Researcher: The target is a polyketide cyclase / dehydrase and lipid transport protein, or one domain of it: MRYVDRPRTQCEILVGAPLPQVWELVVDIELPARLSDELHRVEWIDGTAEATLGARFLGYNQNRWFGEWRMLSQVVELEPNRVFAWAVMDVDGRFGPATEDPTSASATWRFDLEPETDGVRLRESVRVGPGRSGLNLAIERFGDEEKQVTGRLDMLRESMQRTLAGIKALAETDR

The starting binder is a nanobody, numbered sequentially along its chain: EVQLVESGGGVVQPGGSLRLSCVASRISSSGLSMAWYRQTPGNQRDWLATIFSNGSTFYADSVKGRFTVSRDNAKNTVYLQMNSLRPEDTALYYCRDIRGKYWGQGTLVTVSS

A model of the two together, with the target as the first chain:
């Protein structure tokens, strides 16, 4: 799988809790940062305090390869209790041309919630590109594009698994 | 928010071991989901490990295989067992409720040759 193929991955989990409680955790943009050694801080901007369509937030990232960087996110789809999606843009031009345009996003993330008899089926997914990210620089520096893409998708899937497990544990503890 | 107190830090030689404790004041019978972090001067806090109230655990790649998180629900205590310590593990270590807003004082771990 190559970068131009718009690579994607997803995870899902069954959460045994009422849909509104699961939704409240899904839209908590700080929760993934509490479970990540890469994303360590997030904040809503422009006077926004909650998830609304078009709302924007900054994510602050770090790792030993690229040091520290920030990414701008914009909520691109919001259907209460069903869908929360956002696009992530390289606002500072760290990995390519600077952009705040969601159509040039480095990644697009999405939660889907589906009611089931015994709870909520919660899915998280990500699609990489078409905008550039640290993945593009890793491919340029280390080669073996298919390995780099697969490795990044595996890391993202592990991160999603932690987030989903966290939402499950928190939602089910408060029943 | 539950008050959390970290303890168990100290000075240890490379390759040594320490066990940190995170003690919580009274909480609901469903337990507490807690995470360990560390911070070196001039850097942001790094997440290390989480134990959820249902017993699930997750670890950062930098500590997998060396650190183990566990809990005693009856005591509302979470432990971080740190083995094969390296000078790079020298840091101030914190625990926090995964939904909490505030940091405690932390406990200092120094790994020196």
């Amino acid at each position: 799988m190559r970068y131009v193929d718009r690579p994607r991955t997803q995870c899902e989990i069954l959460v045994g809790a009422p849909l509104p409680q699961v939704w409240e955790l899904v839209v908590d943009i700080e929760l993934p940062a509490r479970l990540s050694d890469e994303l360590h801080r997030v904040e809503w901007i422009d006077g926004t305090a909650e998830a609304t369509l078009g709302a924007r937030f900054l994510g602050y990232n770090q790792n030993r390869w690229f040091g520290e960087w920030r990414m701008l996110s914009q909520v691109v789809e919001l259907e209460p209790n069903r869908v929360f999606a956002w696009a992530v843009m390289d606002v500072d031009g760290r990995f390519g041309p600077a952009t705040e345009d969601p159509t040039s996003a480095s990644a697009t993330w999405r939660f889907d919630l589906e009611p089931e008899t015994d709870g909520v089926r919660l899915r998280e997914s990500v699609r990489v590109g078409p905008g550039r990210s640290g993945l593009n620089l890793a491919i340029e520096r280390f080669g073996d594009e298919e390995k780099q893409v697969t490795g990044r998708l595996d890391m993202l899937r592990e991160s999603m698994q932690r987030t989903l497990a966290g939402i499950k544990a928190l939602a089910e503890t408060d029943r | 928010e539950v008050q959390l107190v970290e303890s168990g830090g100290g000075v240890v030689q490379p390759g040594g071991s320490l066990r940190l404790s995170c003690v919580a004041s009274r909480i609901s019978s469903s337990g507490l989901s807690m995470a360990w972090y560390r911070q070196t001067p001039g850097n942001q806090r790094d997440w290390l490990a989480t134990i959820f109230s249902n017993g699930s655990t997750f670890y950062a790649d930098s500590v997998k295989g060396r650190f183990t998180v566990s809990r005693d629900n009856a005591k509302n205590t979470v432990y971080l067992q740190m083995n094969s310590l390296r000078p790079e593990d020298t840091a101030l270590y914190y625990c926090r409720d995964i939904r909490g807003k505030y940091w405690g004082q932390g406990t200092l771990v120094t790994v020196s040759s």

Where do they meet?

Modeller: Mainly on two helical stretches of the target, one carrying Arg34 and Leu35, the other running from Gln161 to Asp174. The nanobody's CDR2 and CDR3 loops cover this patch, helped by its framework. All structures and binding effects here are model predictions, with nothing measured. Each trial is compared with the parent, the best design so far.

Researcher: What does T50Y do in CDR2?

Modeller: It is computed to be strongly unfavorable. The binder's Thr50 rests against the target's Leu35, and with tyrosine there is no reliable docking. The large ring probably overfills the space.

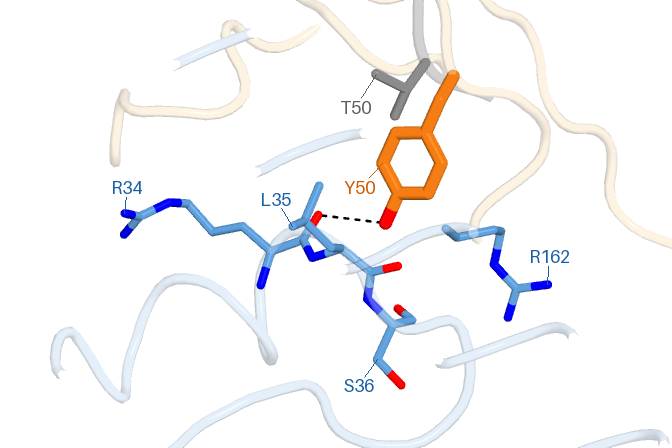
T50Y near the target's Arg34, Leu35, Ser36 and Arg162, with the old side chain gray, the new one orange and target residues blue. Throughout, dashed lines are the polar contacts of just the one model drawn; a bond that most other predictions lack is treated as absent in the text.

Researcher: What about N54L in CDR2 with I98L in CDR3?

Modeller: The pair is computed to be very unfavorable. Asn54 only grazes the target's Ala169, while Ile98 sits against its Leu35 and Leu170. The variant's placement is uncertain. Leucine's different branching might spoil the fit at 98, but either mutation could be responsible.

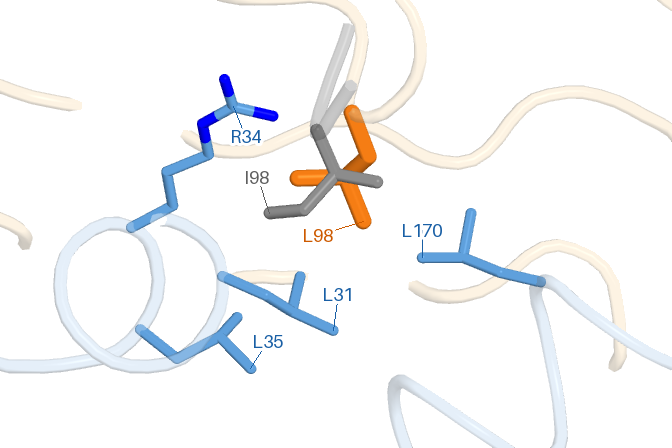
I98L, overlaid on the parent's pose, with the target's Leu31, Arg34, Leu35 and Leu170.

Researcher: And R99T in CDR3?

Modeller: That is computed to be unfavorable. Arg99 forms a salt bridge with the target's Asp28 and lies along its Leu170. Threonine has neither the charge nor the reach, which may explain why no dependable pose emerges.

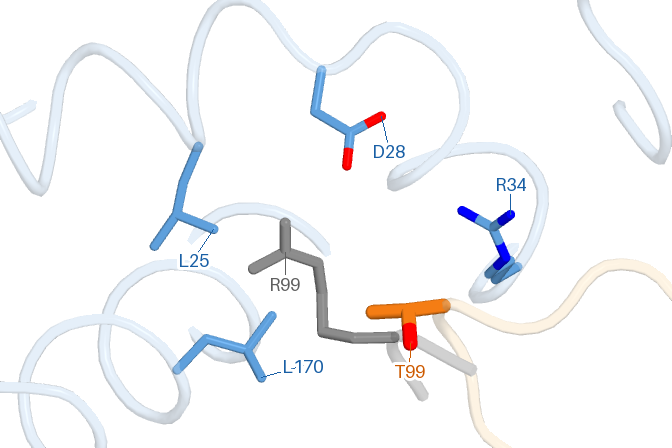
R99T with the target's Leu25, Asp28, Arg34 and Leu170.

Researcher: How does S29F in CDR1 fare alongside S56D in CDR2?

Modeller: Together they are computed to be highly unfavorable. Neither serine touches the target consistently, so lost contacts don't explain why the docking becomes uncertain. The parent stays.

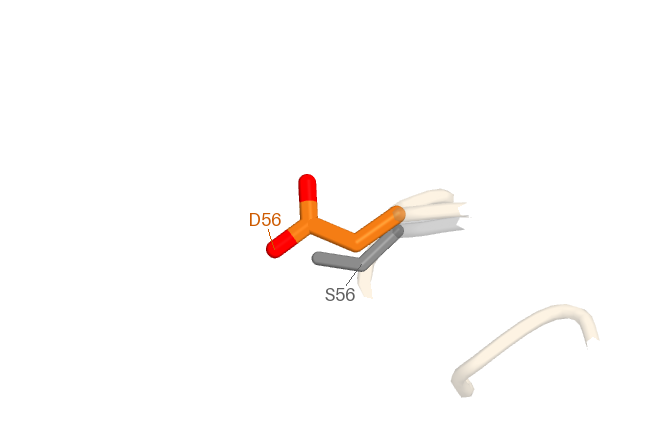
S56D, overlaid on the parent's pose, with no target residue close enough to draw.

Researcher: What happens with R99Q?

Modeller: Its effect is computed to be strongly unfavorable, with no trustworthy pose. Glutamine is longer than threonine but also neutral. Both results suggest that this parent relies on arginine's charge near the target's Asp28, its long stem against Leu170, or both.

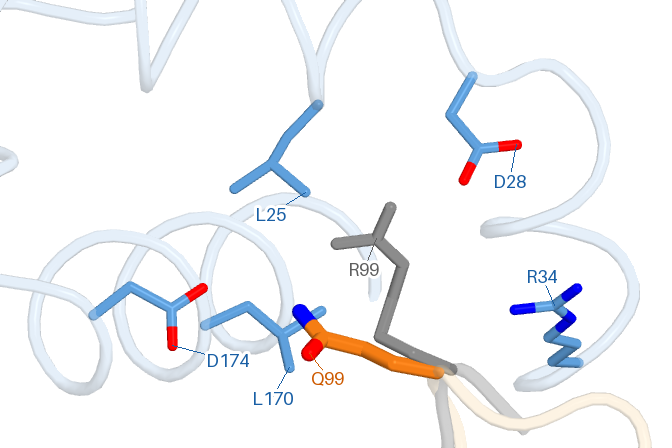
R99Q, overlaid on the parent's pose, with the target's Asp28, Arg34, Leu170 and Asp174.

Researcher: And F58M, in CDR2?

Modeller: Methionine there is computed to be very unfavorable. The Phe58 ring lies against the target's Arg162 and Ala165, and the variant finds no clear placement. A flexible hydrophobic chain is probably a poor substitute for that flat surface.

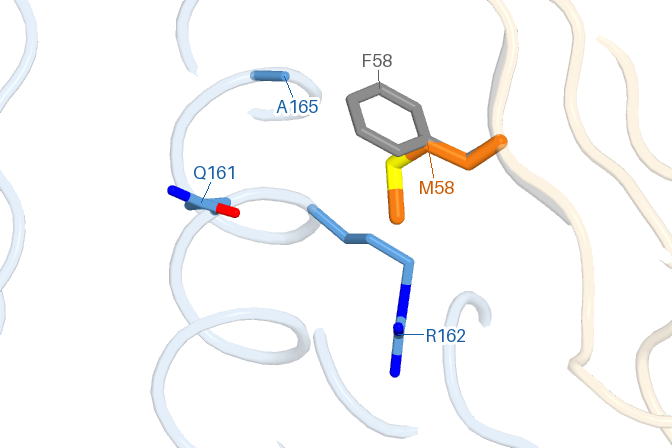
F58M, overlaid on the parent's pose, with the target's Gln161, Arg162 and Ala165.

Researcher: What does I98Q do?

Modeller: It is computed to be highly unfavorable, leaving the binding mode unresolved. Ile98 meets the target's Leu35 and Leu170, which likely cannot satisfy a polar amide's need for hydrogen bonds.

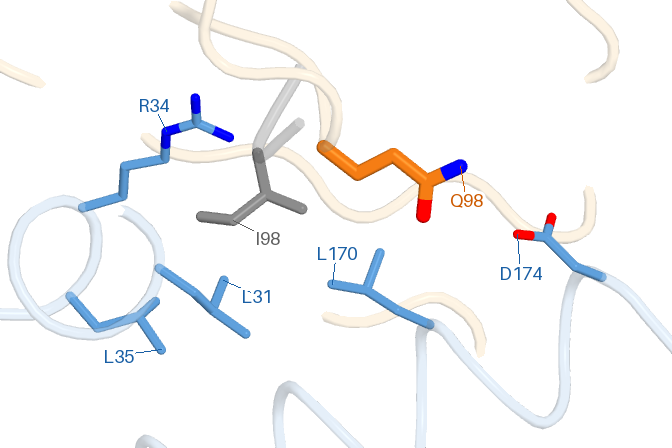
I98Q, overlaid on the parent's pose, with the target's Leu31, Arg34, Leu35 and Leu170.

Researcher: Take F58H together with R96L in CDR3.

Modeller: This combination is computed to be strongly unfavorable. Leucine removes a positive charge near the target's Arg34, which could ease repulsion, while histidine offers its Arg162 and Ala165 a smaller, more polar ring. No reliable pose results, and the two effects can't be separated.

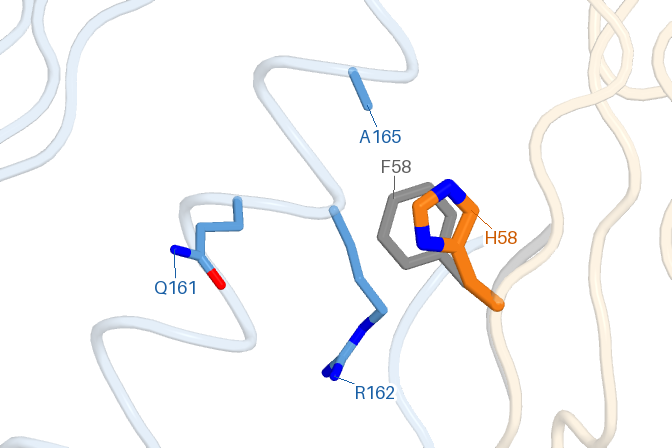
F58H, overlaid on the parent's pose, with the target's Gln161, Arg162 and Ala165.

Researcher: How about S56V with G100Y in CDR3?

Modeller: The pair is computed to be strongly favorable and becomes the parent. Position 56 still makes no lasting contact, and Tyr100, like the glycine, only brushes the target's Arg34. Elsewhere, the binder's Arg45 backbone gains a hydrogen bond to the target's Gln62, and Phe58 now reaches its Gln161. The mutations may steady the loops, but neither can be credited alone.

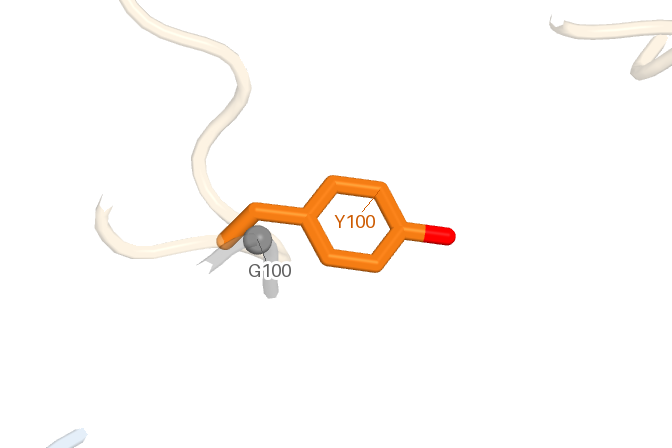
G100Y, with no target residue close enough to draw.

Researcher: On that parent, what do F58D and I98Q do?

Modeller: They are computed to be very unfavorable, and the docking turns unreliable. Phe58 covers the target's Gln161, Arg162 and Ala165. Ile98 contacts its two leucines and bonds to its Arg34 through the binder's backbone. Both hydrophobic side chains become polar, and since I98Q already fares badly alone, the aspartate's share is unclear.

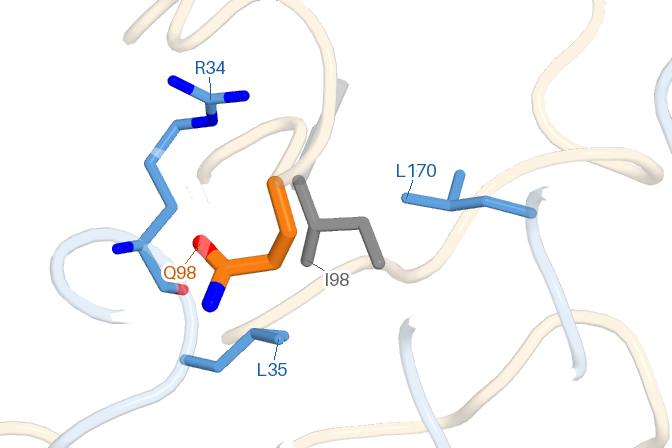
I98Q, overlaid on the parent's pose, with the target's Arg34, Leu35 and Leu170.

Researcher: And F58L?

Modeller: Leucine is computed to be highly unfavorable, with no settled placement. As with methionine, hydrophobicity alone seems insufficient. The target's surface from Gln161 to Ala165 appears to suit a broad ring.

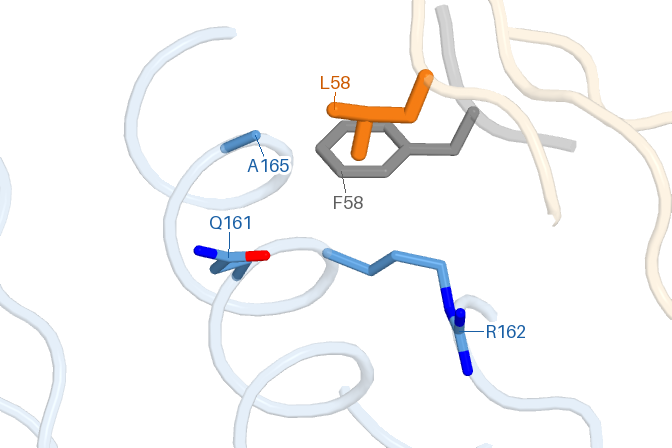
F58L with the target's Gln161, Arg162 and Ala165.

Researcher: What comes of N54S?

Modeller: The change is computed to be unfavorable. In this parent Asn54 just skims the target's Lys168. Serine loses that touch, although the binder's Ser30 gains contact with the target's Thr173. These small shifts hardly explain the result, so asparagine may matter for the shape of CDR2.

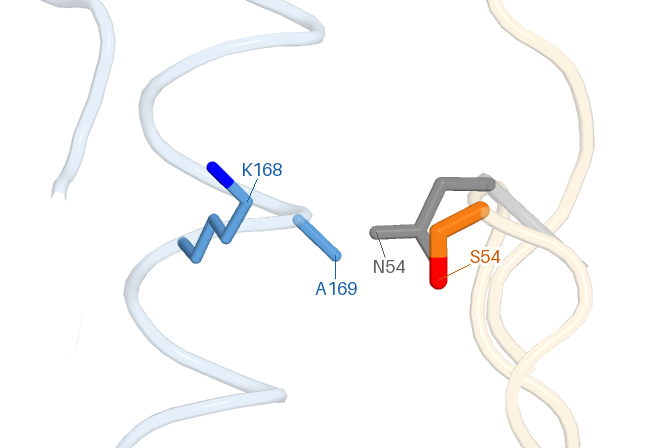
N54S with the target's Lys168 and Ala169.

Researcher: What about G31R in CDR1?

Modeller: It is computed to be favorable and is carried forward. Glycine scarcely reaches the target's Thr173. Arginine lies against that residue, hydrogen-bonds to its backbone and forms a salt bridge with the target's Asp174. A long, positive side chain seems well matched to this acidic helix end.

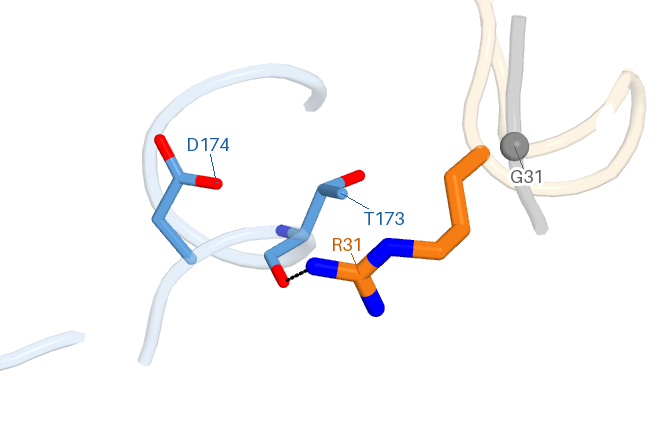
G31R with the target's Thr173 and Asp174.

Researcher: And R96F combined with R99K?

Modeller: Jointly they are computed to be strongly unfavorable. In the parent, Arg96 leans on the target's Arg34, while Arg99 bonds to Arg34 through its own backbone and rests on Leu170. The variant docks differently, with Phe96 lacking a stable contact and Lys99 only grazing the target's Thr117. Keeping the charge at 99 does not preserve the pose, though either mutation could cause the move.

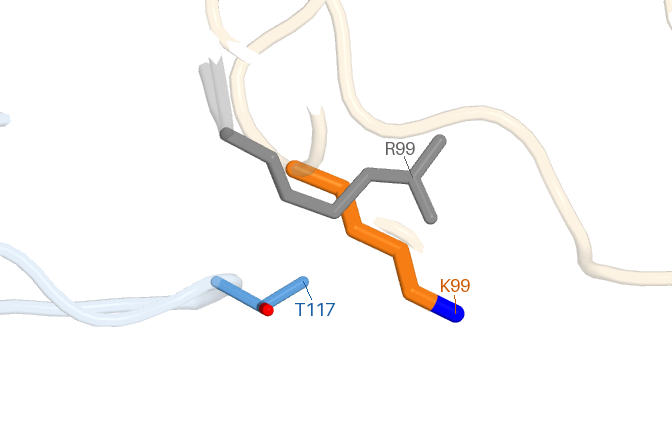
R99K, with the parent overlaid on the variant's pose, near the target's Thr117.

Researcher: What does R31T do?

Modeller: Threonine is computed to be very unfavorable. It still touches the target's Thr173 but loses the hydrogen bond there and the salt bridge to Asp174. The binder's Gln44 also lets go of the target's Glu68, while Trp47 gains contact with the target's Ser36. This suggests that arginine's reach and charge help hold the whole binder in position.

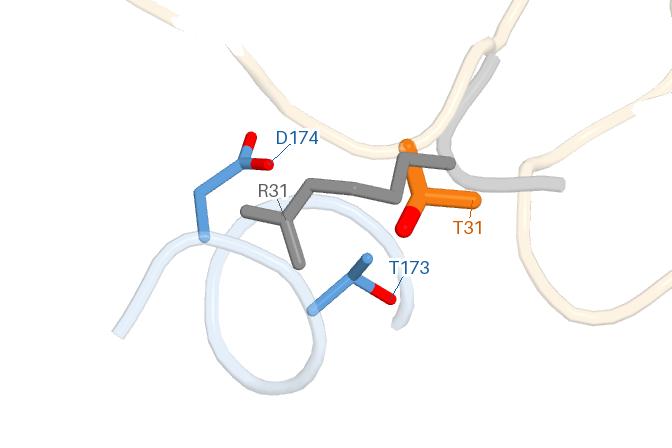
R31T with the target's Thr173 and Asp174.

Researcher: How does F58E fare?

Modeller: It is computed to be highly unfavorable, without a dependable pose. Glutamate could in principle pair with the target's Arg162, but that apparently does not replace the ring's packing against Gln161, Arg162 and Ala165.

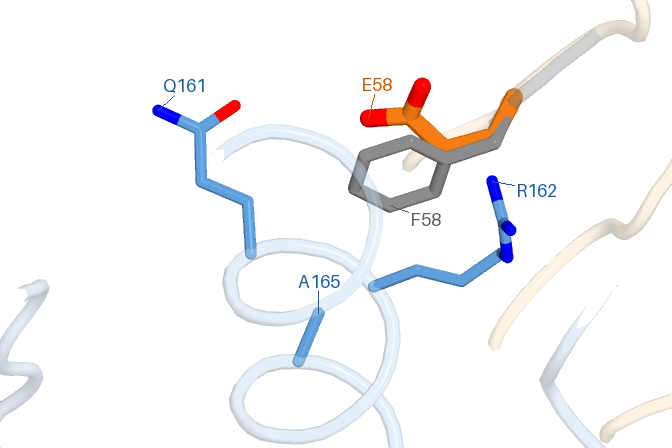
F58E, overlaid on the parent's pose, with the target's Gln161, Arg162 and Ala165.

Researcher: And F52V in CDR2?

Modeller: That mutation is computed to be strongly unfavorable. Phe52 spans the target's Leu35, Ala165, Gly166 and Ala169, where the small helix residues leave room for a ring. Valine is probably too short to fill it, and the docking becomes uncertain.

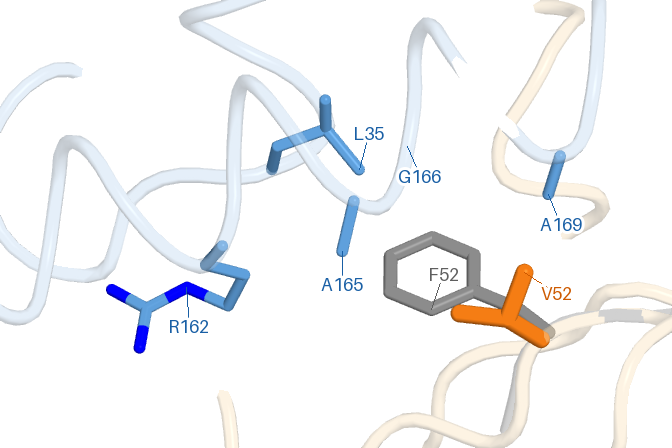
F52V, overlaid on the parent's pose, with the target's Leu35, Ala165, Gly166 and Ala169.

Researcher: What about N54E?

Modeller: Glutamate here is computed to be very unfavorable. Although Asn54 is near the target's Lys168, the opposite charge yields no reliable complex. As with serine, a disturbed CDR2 turn is possible, but the contacts don't establish it.

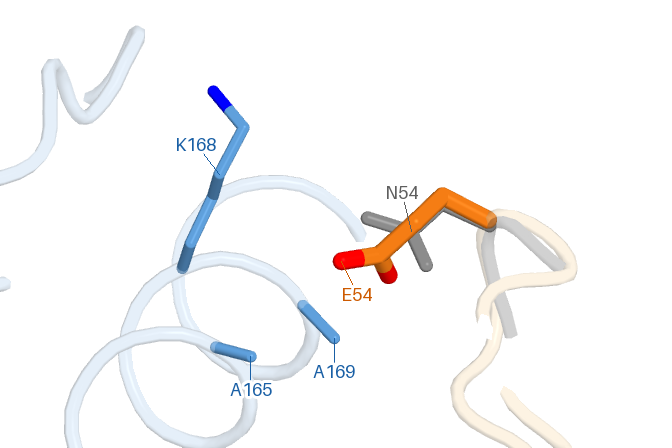
N54E, overlaid on the parent's pose, with the target's Ala165, Lys168 and Ala169.

Researcher: Which design is best overall?

Modeller: The one carrying G31R, S56V and G100Y: EVQLVESGGGVVQPGGSLRLSCVASRISSSRLSMAWYRQTPGNQRDWLATIFSNGVTFYADSVKGRFTVSRDNAKNTVYLQMNSLRPEDTALYYCRDIRYKYWGQGTLVTVSS

It is predicted to bind far better than the starting design, and its interface is modelled with confidence.

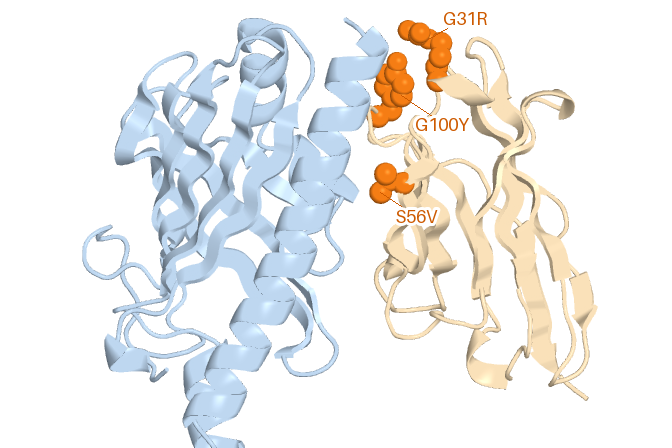
The final complex, with the target pale blue, the binder pale orange and side chains that differ from the start as orange spheres.

Researcher: So what does this target want from a binder?

Modeller: The predictions favor a hydrophobic core, with Phe52 over the target's Leu35 and small helix residues, Phe58 against its Gln161, Arg162 and Ala165, and Ile98 against its Leu35 and Leu170. At the rim they favor the long, positive Arg31 reaching the target's Thr173 and Asp174, and Arg99 beside its Leu170. They also favor keeping Asn54 and the pair Val56 and Tyr100, despite little direct contact.

The binder's Tyr37, Gln44, Arg45, Trp47 and Ser53 add contacts, but are never varied, and Arg96 is never changed alone. The predictions argue against a bulky ring at 50, losing phenylalanine at 52 or 58, a polar side chain at 98, and shorter, neutral replacements for arginine at 31 or 99.